Researcher: This site on an ASCH domain-containing protein from Rhodobacterales mixes aromatic rings and prolines with charged side chains, many of them in loops. How can an antibody Fv cover the greasy patches while satisfying the polar groups between them?

The target is MATLHLPLKGVYFDQIKSGEKVEEYRLATPFWVKRIEGREYDGIELAKGYPPKGDTSRRITRQWRGYRKTTITHPHFGPDPVEVYAIRVNP

The starting design is VH: QVQLVQSGSELKKPGASVKVSCKASGYTFTDYFLHWVRQAPGQGLEWMGWINTNTGETTYADDFKGRFVFSLDTSVSTAYLQISSLKAEDTAVYYCARNSRLNRELVYWGQGTLVTVSS VL: DIVMTQSPLSLPVTPGEPASISCKSSQSLYNEYFEVQSLAWYLQKPGQSPQLLIYWASTRFSGVPDRFSGSGSGTDFTLKISRVEAEDVGVYYCKQSKGLWAFGQGTKLEIK

The two are predicted to dock like this:
Amino acid sequence: MATLHLPLKGVYFDQIKSGEKVEEYRLATPFWVKRIEGREYDGIELAKGYPPKGDTSRRITRQWRGYRKTTITHPHFGPDPVEVYAIRVNP
Amino acid sequence: QVQLVQSGSELKKPGASVKVSCKASGYTFTDYFLHWVRQAPGQGLEWMGWINTNTGETTYADDFKGRFVFSLDTSVSTAYLQISSLKAEDTAVYYCARNSRLNRELVYWGQGTLVTVSS
Amino acid sequence: DIVMTQSPLSLPVTPGEPASISCKSSQSLYNEYFEVQSLAWYLQKPGQSPQLLIYWASTRFSGVPDRFSGSGSGTDFTLKISRVEAEDVGVYYCKQSKGLWAFGQGTKLEIK
Repeated sequence: MATLHLPLKGVYFDQIKSGEKVEEYRLATPFWVKRIEGREYDGIELAKGYPPKGDTSRRITRQWRGYRKTTITHPHFGPDPVEVYAIRVNP
Repeated sequence: QVQLVQSGSELKKPGASVKVSCKASGYTFTDYFLHWVRQAPGQGLEWMGWINTNTGETTYADDFKGRFVFSLDTSVSTAYLQISSLKAEDTAVYYCARNSRLNRELVYWGQGTLVTVSS
Repeated sequence: DIVMTQSPLSLPVTPGEPASISCKSSQSLYNEYFEVQSLAWYLQKPGQSPQLLIYWASTRFSGVPDRFSGSGSGTDFTLKISRVEAEDVGVYYCKQSKGLWAFGQGTKLEIK
């Protein structure tokens, strides 16, 4: 089994690191459908942006605890609901 | 199956009003926004705005603030476009359209309603 | 307001030949949170309501033939048809959903 890699914007990475953010959202793009739908992983590697290999200060790991399919609204995307994968990234 | 069925064509004189209906079926009406799109004869598509079918909240494109009013009757799953003080330049086909929760794009369209404003 | 500019406005094409349509926006259409381009392509065939072809700049909508492809990012986008067929005639519109929504002016594709 493999590790799911999630690159993130710095503010969202920091929120996950602190435990403030418990789910990470991805749109159902063809890329994410292939990687998430019906899949199981050994763990999750979260990265602050796209750090060079070996930069541990911008990487954290989490246990894979699955995902749910849900609908959210997001102020920076639009007022109408959108379907997402909600990946659990903290207990 | 998702369907949007619009009211029939209208012939109006300048200064009158018109109310175009868009009846939805095949889904939960209040779960999706409805959009209105105008197309004048021989011209391109113009996004007019949307209405939140759950709250009734509206957003209008700048060119459609004023004489154009979106409304709802959720008891019959119907959205309305009302145009007051009709002008000759309001002559157009008016479409209603529903977004998709997958991608927010306009996937389901009504057949269009021709409104003709002529003296 | 985000202005959408298409070119060309008229595109006569010989059947079997490729076609390319440009769409430029006055501001970036990139959504930083979801990392998608808020750009779609629609086709309106003669006498029909518009239909979605491409969303997120490059994702084909269900049922759209693979001869249609979209590309681009930021402010510059392209729709390509690898081999034009007679059924492809109509008017193509780009549309942005980053701000208040807006269509481009349309590109009329005709068989010459």

Modeller: Every structure and binding effect here is computed rather than measured. Numbering runs sequentially along each chain; residues marked VH or VL are the binder's, and the others are the target's.

Researcher: In CDR-L1, VL Asn31 hydrogen-bonds to the His76 backbone, and VL Tyr33 packs against Tyr12 and His74. Gain, loss or no change from VL p.Asn31Pro with VL p.Tyr33Asn?

Modeller: A large predicted loss, with no reliable pose. Proline cannot donate a hydrogen bond and asparagine lacks the ring, so either could be responsible.

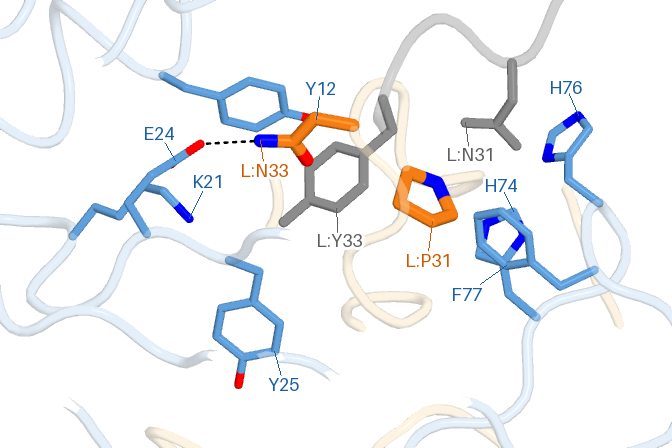
VL p.Asn31Pro and p.Tyr33Asn near Tyr12, His74 and His76, with old side chains gray, new ones orange and target residues blue. Dashes in these pictures mark polar contacts in a single prediction; the text follows the consensus of the predictions, so the two can differ.

Researcher: VH Phe33 in CDR-H1 rests on Pro79, Asp80 and Pro81, while VH Leu102 in CDR-H3 grazes Ala28, Val82 and Glu83. Would VH p.Phe33His with VH p.Leu102Lys disrupt binding?

Modeller: Yes, predicted binding weakens. The histidine keeps the packing and adds a hydrogen bond to Asp80, while the lysine only brushes Val82 and Glu83. The contacts don't explain the drop.

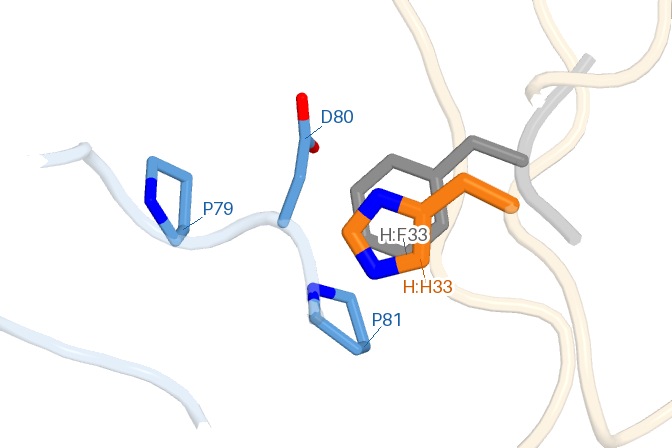
VH p.Phe33His beside Pro79, Asp80 and Pro81.

Researcher: Is VH p.Phe33Met with VL p.Tyr33Thr, replacing the rings against Pro79 and Tyr12 respectively, a downgrade from the running best?

Modeller: Yes, a large predicted downgrade, leaving the placement uncertain. Losing flat aromatic surface probably matters, though the pair cannot show which ring.

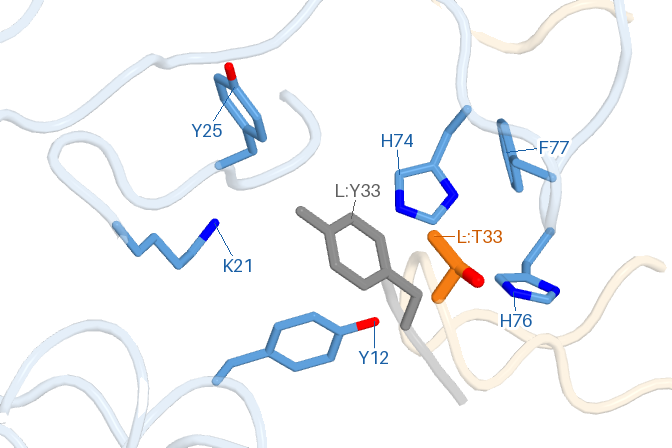
VL p.Tyr33Thr laid onto the earlier design's pose, near Tyr12 and His74.

Researcher: VL Phe34 in CDR-L1 packs against Leu27, His74 and Phe77. Would you call VL p.Phe34Tyr a stronger or weaker binder?

Modeller: Much weaker in prediction, with no dependable pose. Only a hydroxyl is added, so this largely hydrophobic spot probably lacks room or a partner for it.

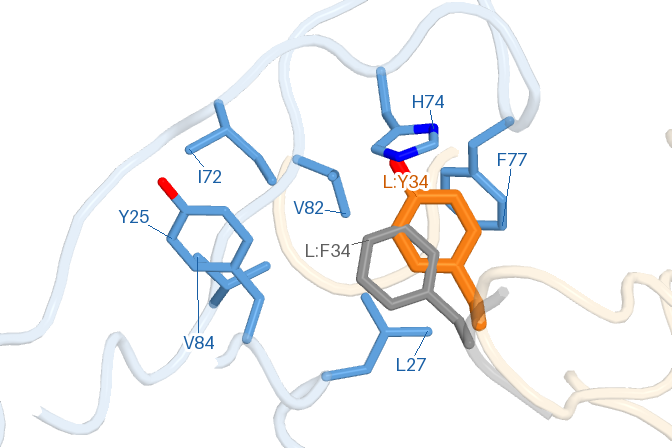
VL p.Phe34Tyr laid onto the earlier design's pose, among Leu27, His74 and Phe77.

Researcher: VL Asn31 has its bond to the His76 backbone, while VL Ser38, also in CDR-L1, has no steady contact. Gain, loss or no change from VL p.Asn31His with VL p.Ser38Gln?

Modeller: A predicted gain, making this the running best. The histidine hydrogen-bonds to the Pro75 backbone, both new side chains pack on Phe77, and VL Tyr33 gains a bond to the Tyr25 backbone. Longer side chains may cover this loop better, though the credit cannot be divided.

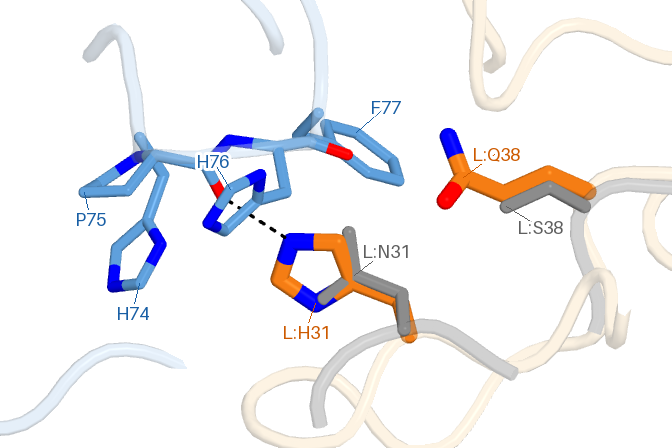
VL p.Asn31His and p.Ser38Gln beside Pro75, His76 and Phe77.

Researcher: In CDR-H3, VH Arg104 forms a salt bridge with Asp80, hydrogen-bonds to the Phe77 backbone and packs on Phe77 and Val82. VH Leu102 touches only lightly. Would VH p.Leu102Ser with VH p.Arg104Ser disrupt binding?

Modeller: Yes, severely in the prediction, and no convincing pose remains. Serine has neither arginine's reach nor its charge, which is the likelier cause, though both positions change.

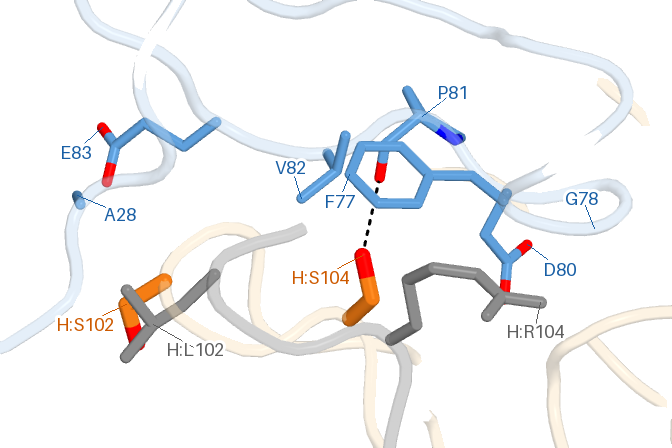
VH p.Leu102Ser and p.Arg104Ser near Phe77, Asp80 and Val82.

Researcher: VL Glu32 in CDR-L1 pairs with Lys9, as VH Arg104 does with Asp80. Should VH p.Arg104His with VL p.Glu32Gln count as a downgrade?

Modeller: Yes, a steep computed downgrade, without a trustworthy pose. Glutamine is neutral and histidine mostly so, which probably sacrifices both salt bridges.

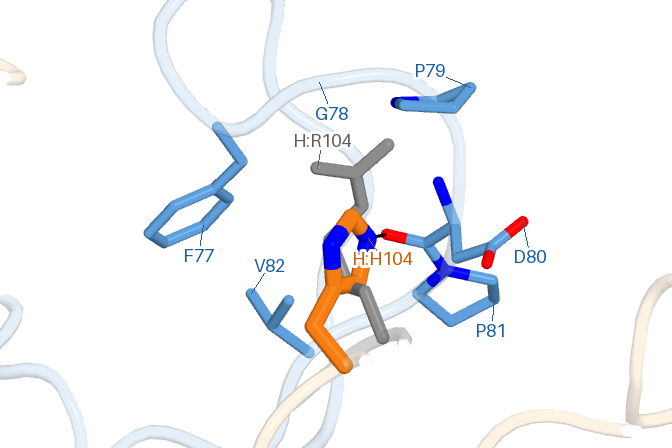
VH p.Arg104His near Phe77 and Asp80.

Researcher: VL Trp56 in CDR-L2 lies on Leu27, Ala28 and Thr29, and VL Glu32 still pairs with Lys9. Stronger or weaker with VL p.Glu32Asp and VL p.Trp56Phe?

Modeller: Predicted stronger, and both are carried forward. The aspartate touches Lys9, without a salt bridge in this model. The phenylalanine packs on Leu27, Thr29 and Phe77, while VH Leu102 settles against Ala28. The smaller ring may allow a closer fit, but neither substitution is isolated.

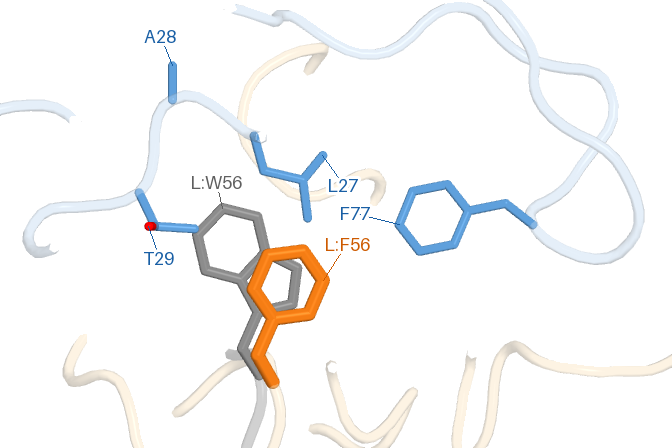
VL p.Trp56Phe among Leu27, Ala28, Thr29 and Phe77.

Researcher: VL Phe34 now touches Tyr25 and Val84 as well, and VH Arg104 still grips Phe77 and Asp80. Gain, loss or no change from VH p.Arg104Leu with VL p.Phe34Tyr?

Modeller: A heavy predicted loss, with the placement unresolved. Leucine cannot make a salt bridge, but this tyrosine alone was very damaging earlier, so the leucine's share is unknown.

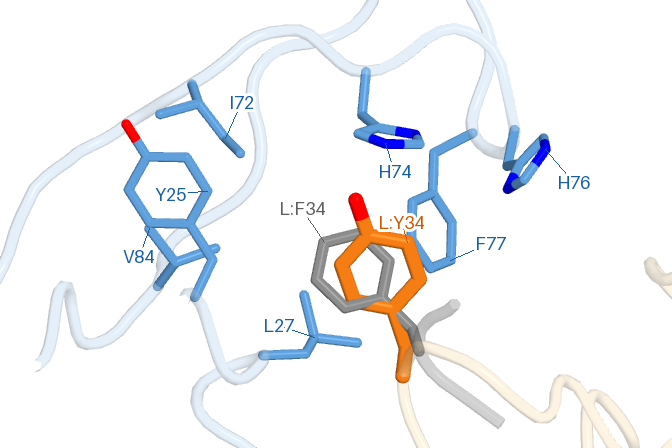
VL p.Phe34Tyr among Tyr25, Leu27, Phe77 and Val84.

Researcher: VH Phe33 covers Pro79 and Asp80. VH Arg101 in CDR-H3 packs on Thr71 and Glu83, with a backbone-to-backbone hydrogen bond to the latter. Would VH p.Phe33Ile with VH p.Arg101Leu disrupt binding?

Modeller: Yes, modelled binding falls sharply. The isoleucine loses Pro79. The leucine keeps the backbone bond but packs on Pro81 instead of Thr71 and Glu83. Losing either the ring against proline or the positive charge near Glu83 could explain it.

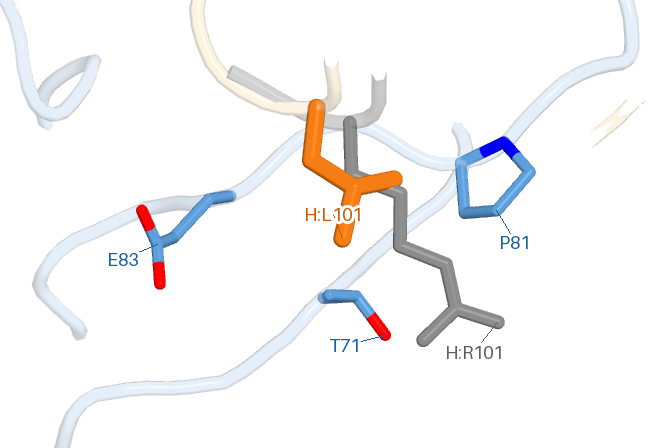
VH p.Arg101Leu near Thr71, Pro81 and Glu83.

Researcher: VL Asp32 touches Lys9. VL Tyr33 packs on Tyr12, Glu24, Tyr25 and His74, hydrogen-bonding to Glu24 and the Tyr25 backbone. Is VL p.Asp32Pro with VL p.Tyr33Leu a downgrade?

Modeller: Yes, a large one in prediction, and no pose is credible. Leucine lacks the ring and hydroxyl, while proline removes a charge and may distort the loop.

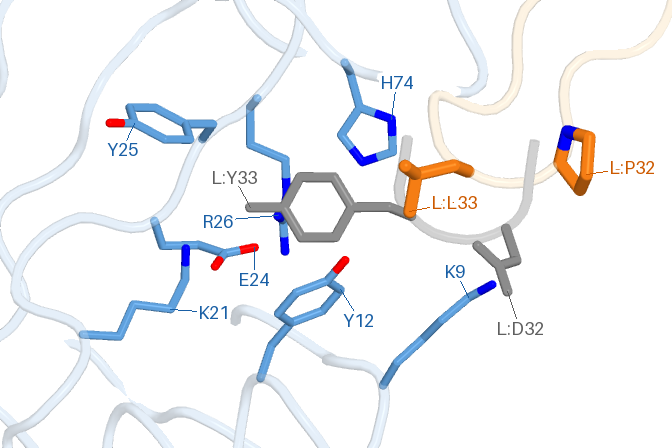
VL p.Asp32Pro and p.Tyr33Leu near Lys9, Tyr12, Glu24 and Tyr25.

Researcher: VH Glu57 in CDR-H2 makes no lasting contact, while VL Gln38 packs on Phe77 and here hydrogen-bonds to its backbone. Stronger or weaker with VH p.Glu57Lys and VL p.Gln38Asn?

Modeller: Predicted weaker. The lysine finds no steady partner, and the asparagine scarcely reaches Phe77. The shorter amide is the likelier cause, though the charge reversal may contribute.

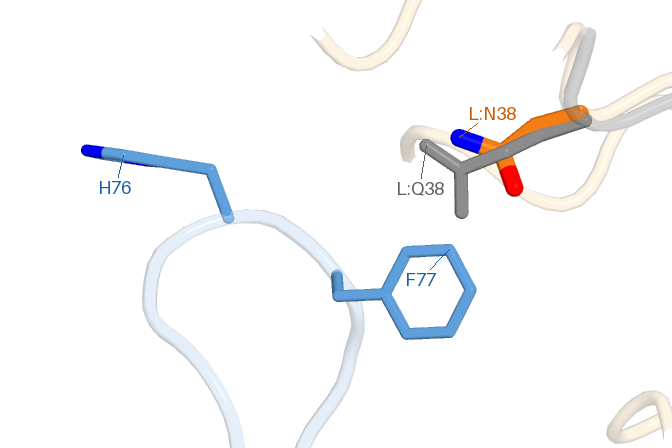
VL p.Gln38Asn beside His76 and Phe77.

Researcher: VL Thr59 in CDR-L2 rests on Pro30. Gain, loss or no change from VL p.Thr59Ile?

Modeller: A predicted gain, and it joins the running best. Isoleucine packs on both Thr29 and Pro30, probably because it keeps threonine's branched shape while offering more nonpolar surface.

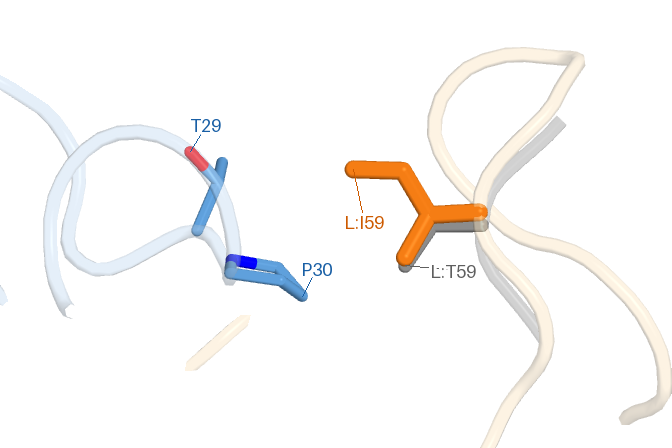
VL p.Thr59Ile against Thr29 and Pro30.

Researcher: VL His31 packs on His74, His76 and Phe77 and hydrogen-bonds to the Pro75 backbone. Would VL p.His31Met disrupt binding?

Modeller: Yes, predicted binding declines. Methionine keeps the packing but loses the hydrogen bond, and VL Tyr33 loses its bonds to Glu24 and Tyr25. A donor here may help position the whole loop.

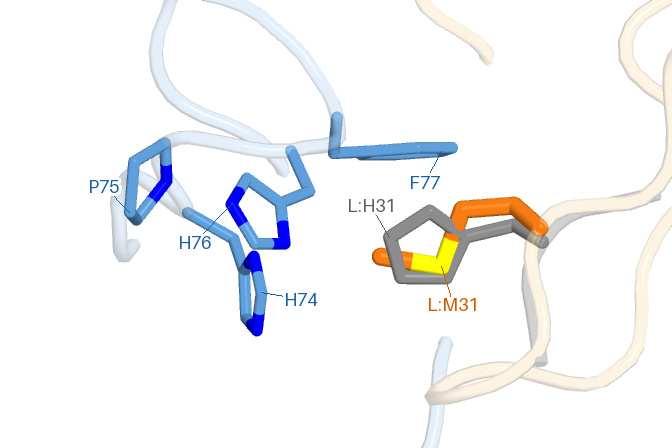
VL p.His31Met beside His74, Pro75, His76 and Phe77.

Researcher: VH Phe33 still lies on Pro79 and Asp80. Is VH p.Phe33Tyr a downgrade from the running best?

Modeller: No, essentially a lateral move in prediction, so phenylalanine stays. Tyrosine makes the same contacts, suggesting that the ring does the work and the hydroxyl is merely tolerated.

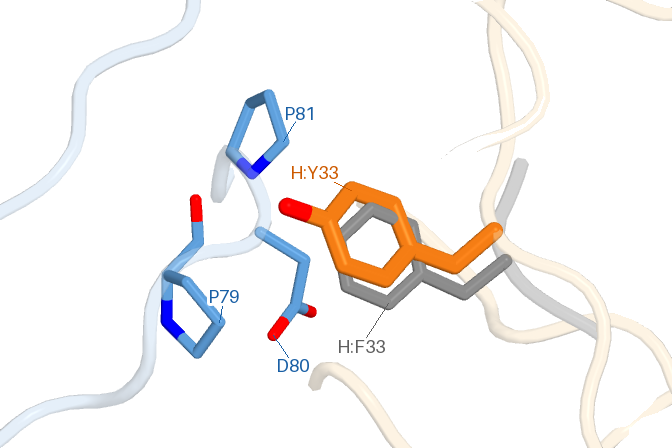
VH p.Phe33Tyr against Pro79 and Asp80.

Researcher: Which design comes out best overall?

Modeller: The one combining VL p.Asn31His, p.Glu32Asp, p.Ser38Gln, p.Trp56Phe and p.Thr59Ile, with VH unchanged. It is predicted to bind far better than the start, with a confidently modelled interface.

Its sequence is VH: QVQLVQSGSELKKPGASVKVSCKASGYTFTDYFLHWVRQAPGQGLEWMGWINTNTGETTYADDFKGRFVFSLDTSVSTAYLQISSLKAEDTAVYYCARNSRLNRELVYWGQGTLVTVSS VL: DIVMTQSPLSLPVTPGEPASISCKSSQSLYHDYFEVQQLAWYLQKPGQSPQLLIYFASIRFSGVPDRFSGSGSGTDFTLKISRVEAEDVGVYYCKQSKGLWAFGQGTKLEIK

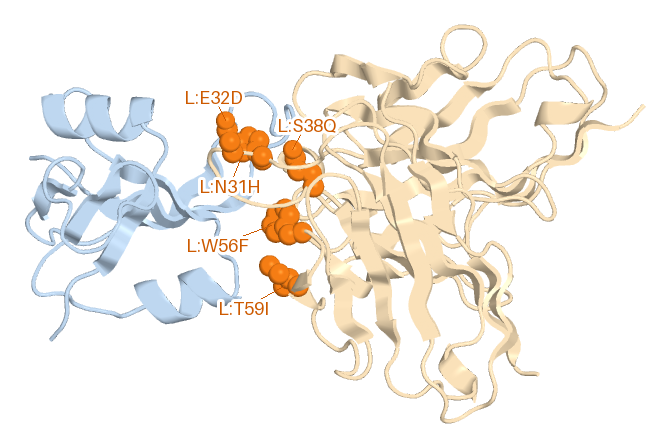
The whole final complex, with the target pale blue, the binder pale orange and side chains that differ from the start as orange spheres.

Researcher: What does this target want from a binder?

Modeller: The predictions favor close packing around Leu27 and Phe77, supplied by VL Phe34, Val36, Gln38 and Phe56, with VL Ile59 covering Thr29 and Pro30. They favor a hydrogen-bonding ring at VL 31, tyrosine at VL 33, and phenylalanine or tyrosine at VH 33, which flanks Pro79 with VH Trp50. Around these sit VH Arg104 against Asp80, VH Arg101 along Glu83, and VL Asp32, which does form a salt bridge with Lys9 in the final model.

The clearest things to avoid are a hydroxyl on the VL 34 ring and methionine at VL 31. Replacing VL Tyr33 or either arginine, shortening VL Gln38, and putting proline at VL 31 or 32 also look unfavorable, though that evidence comes only from paired substitutions.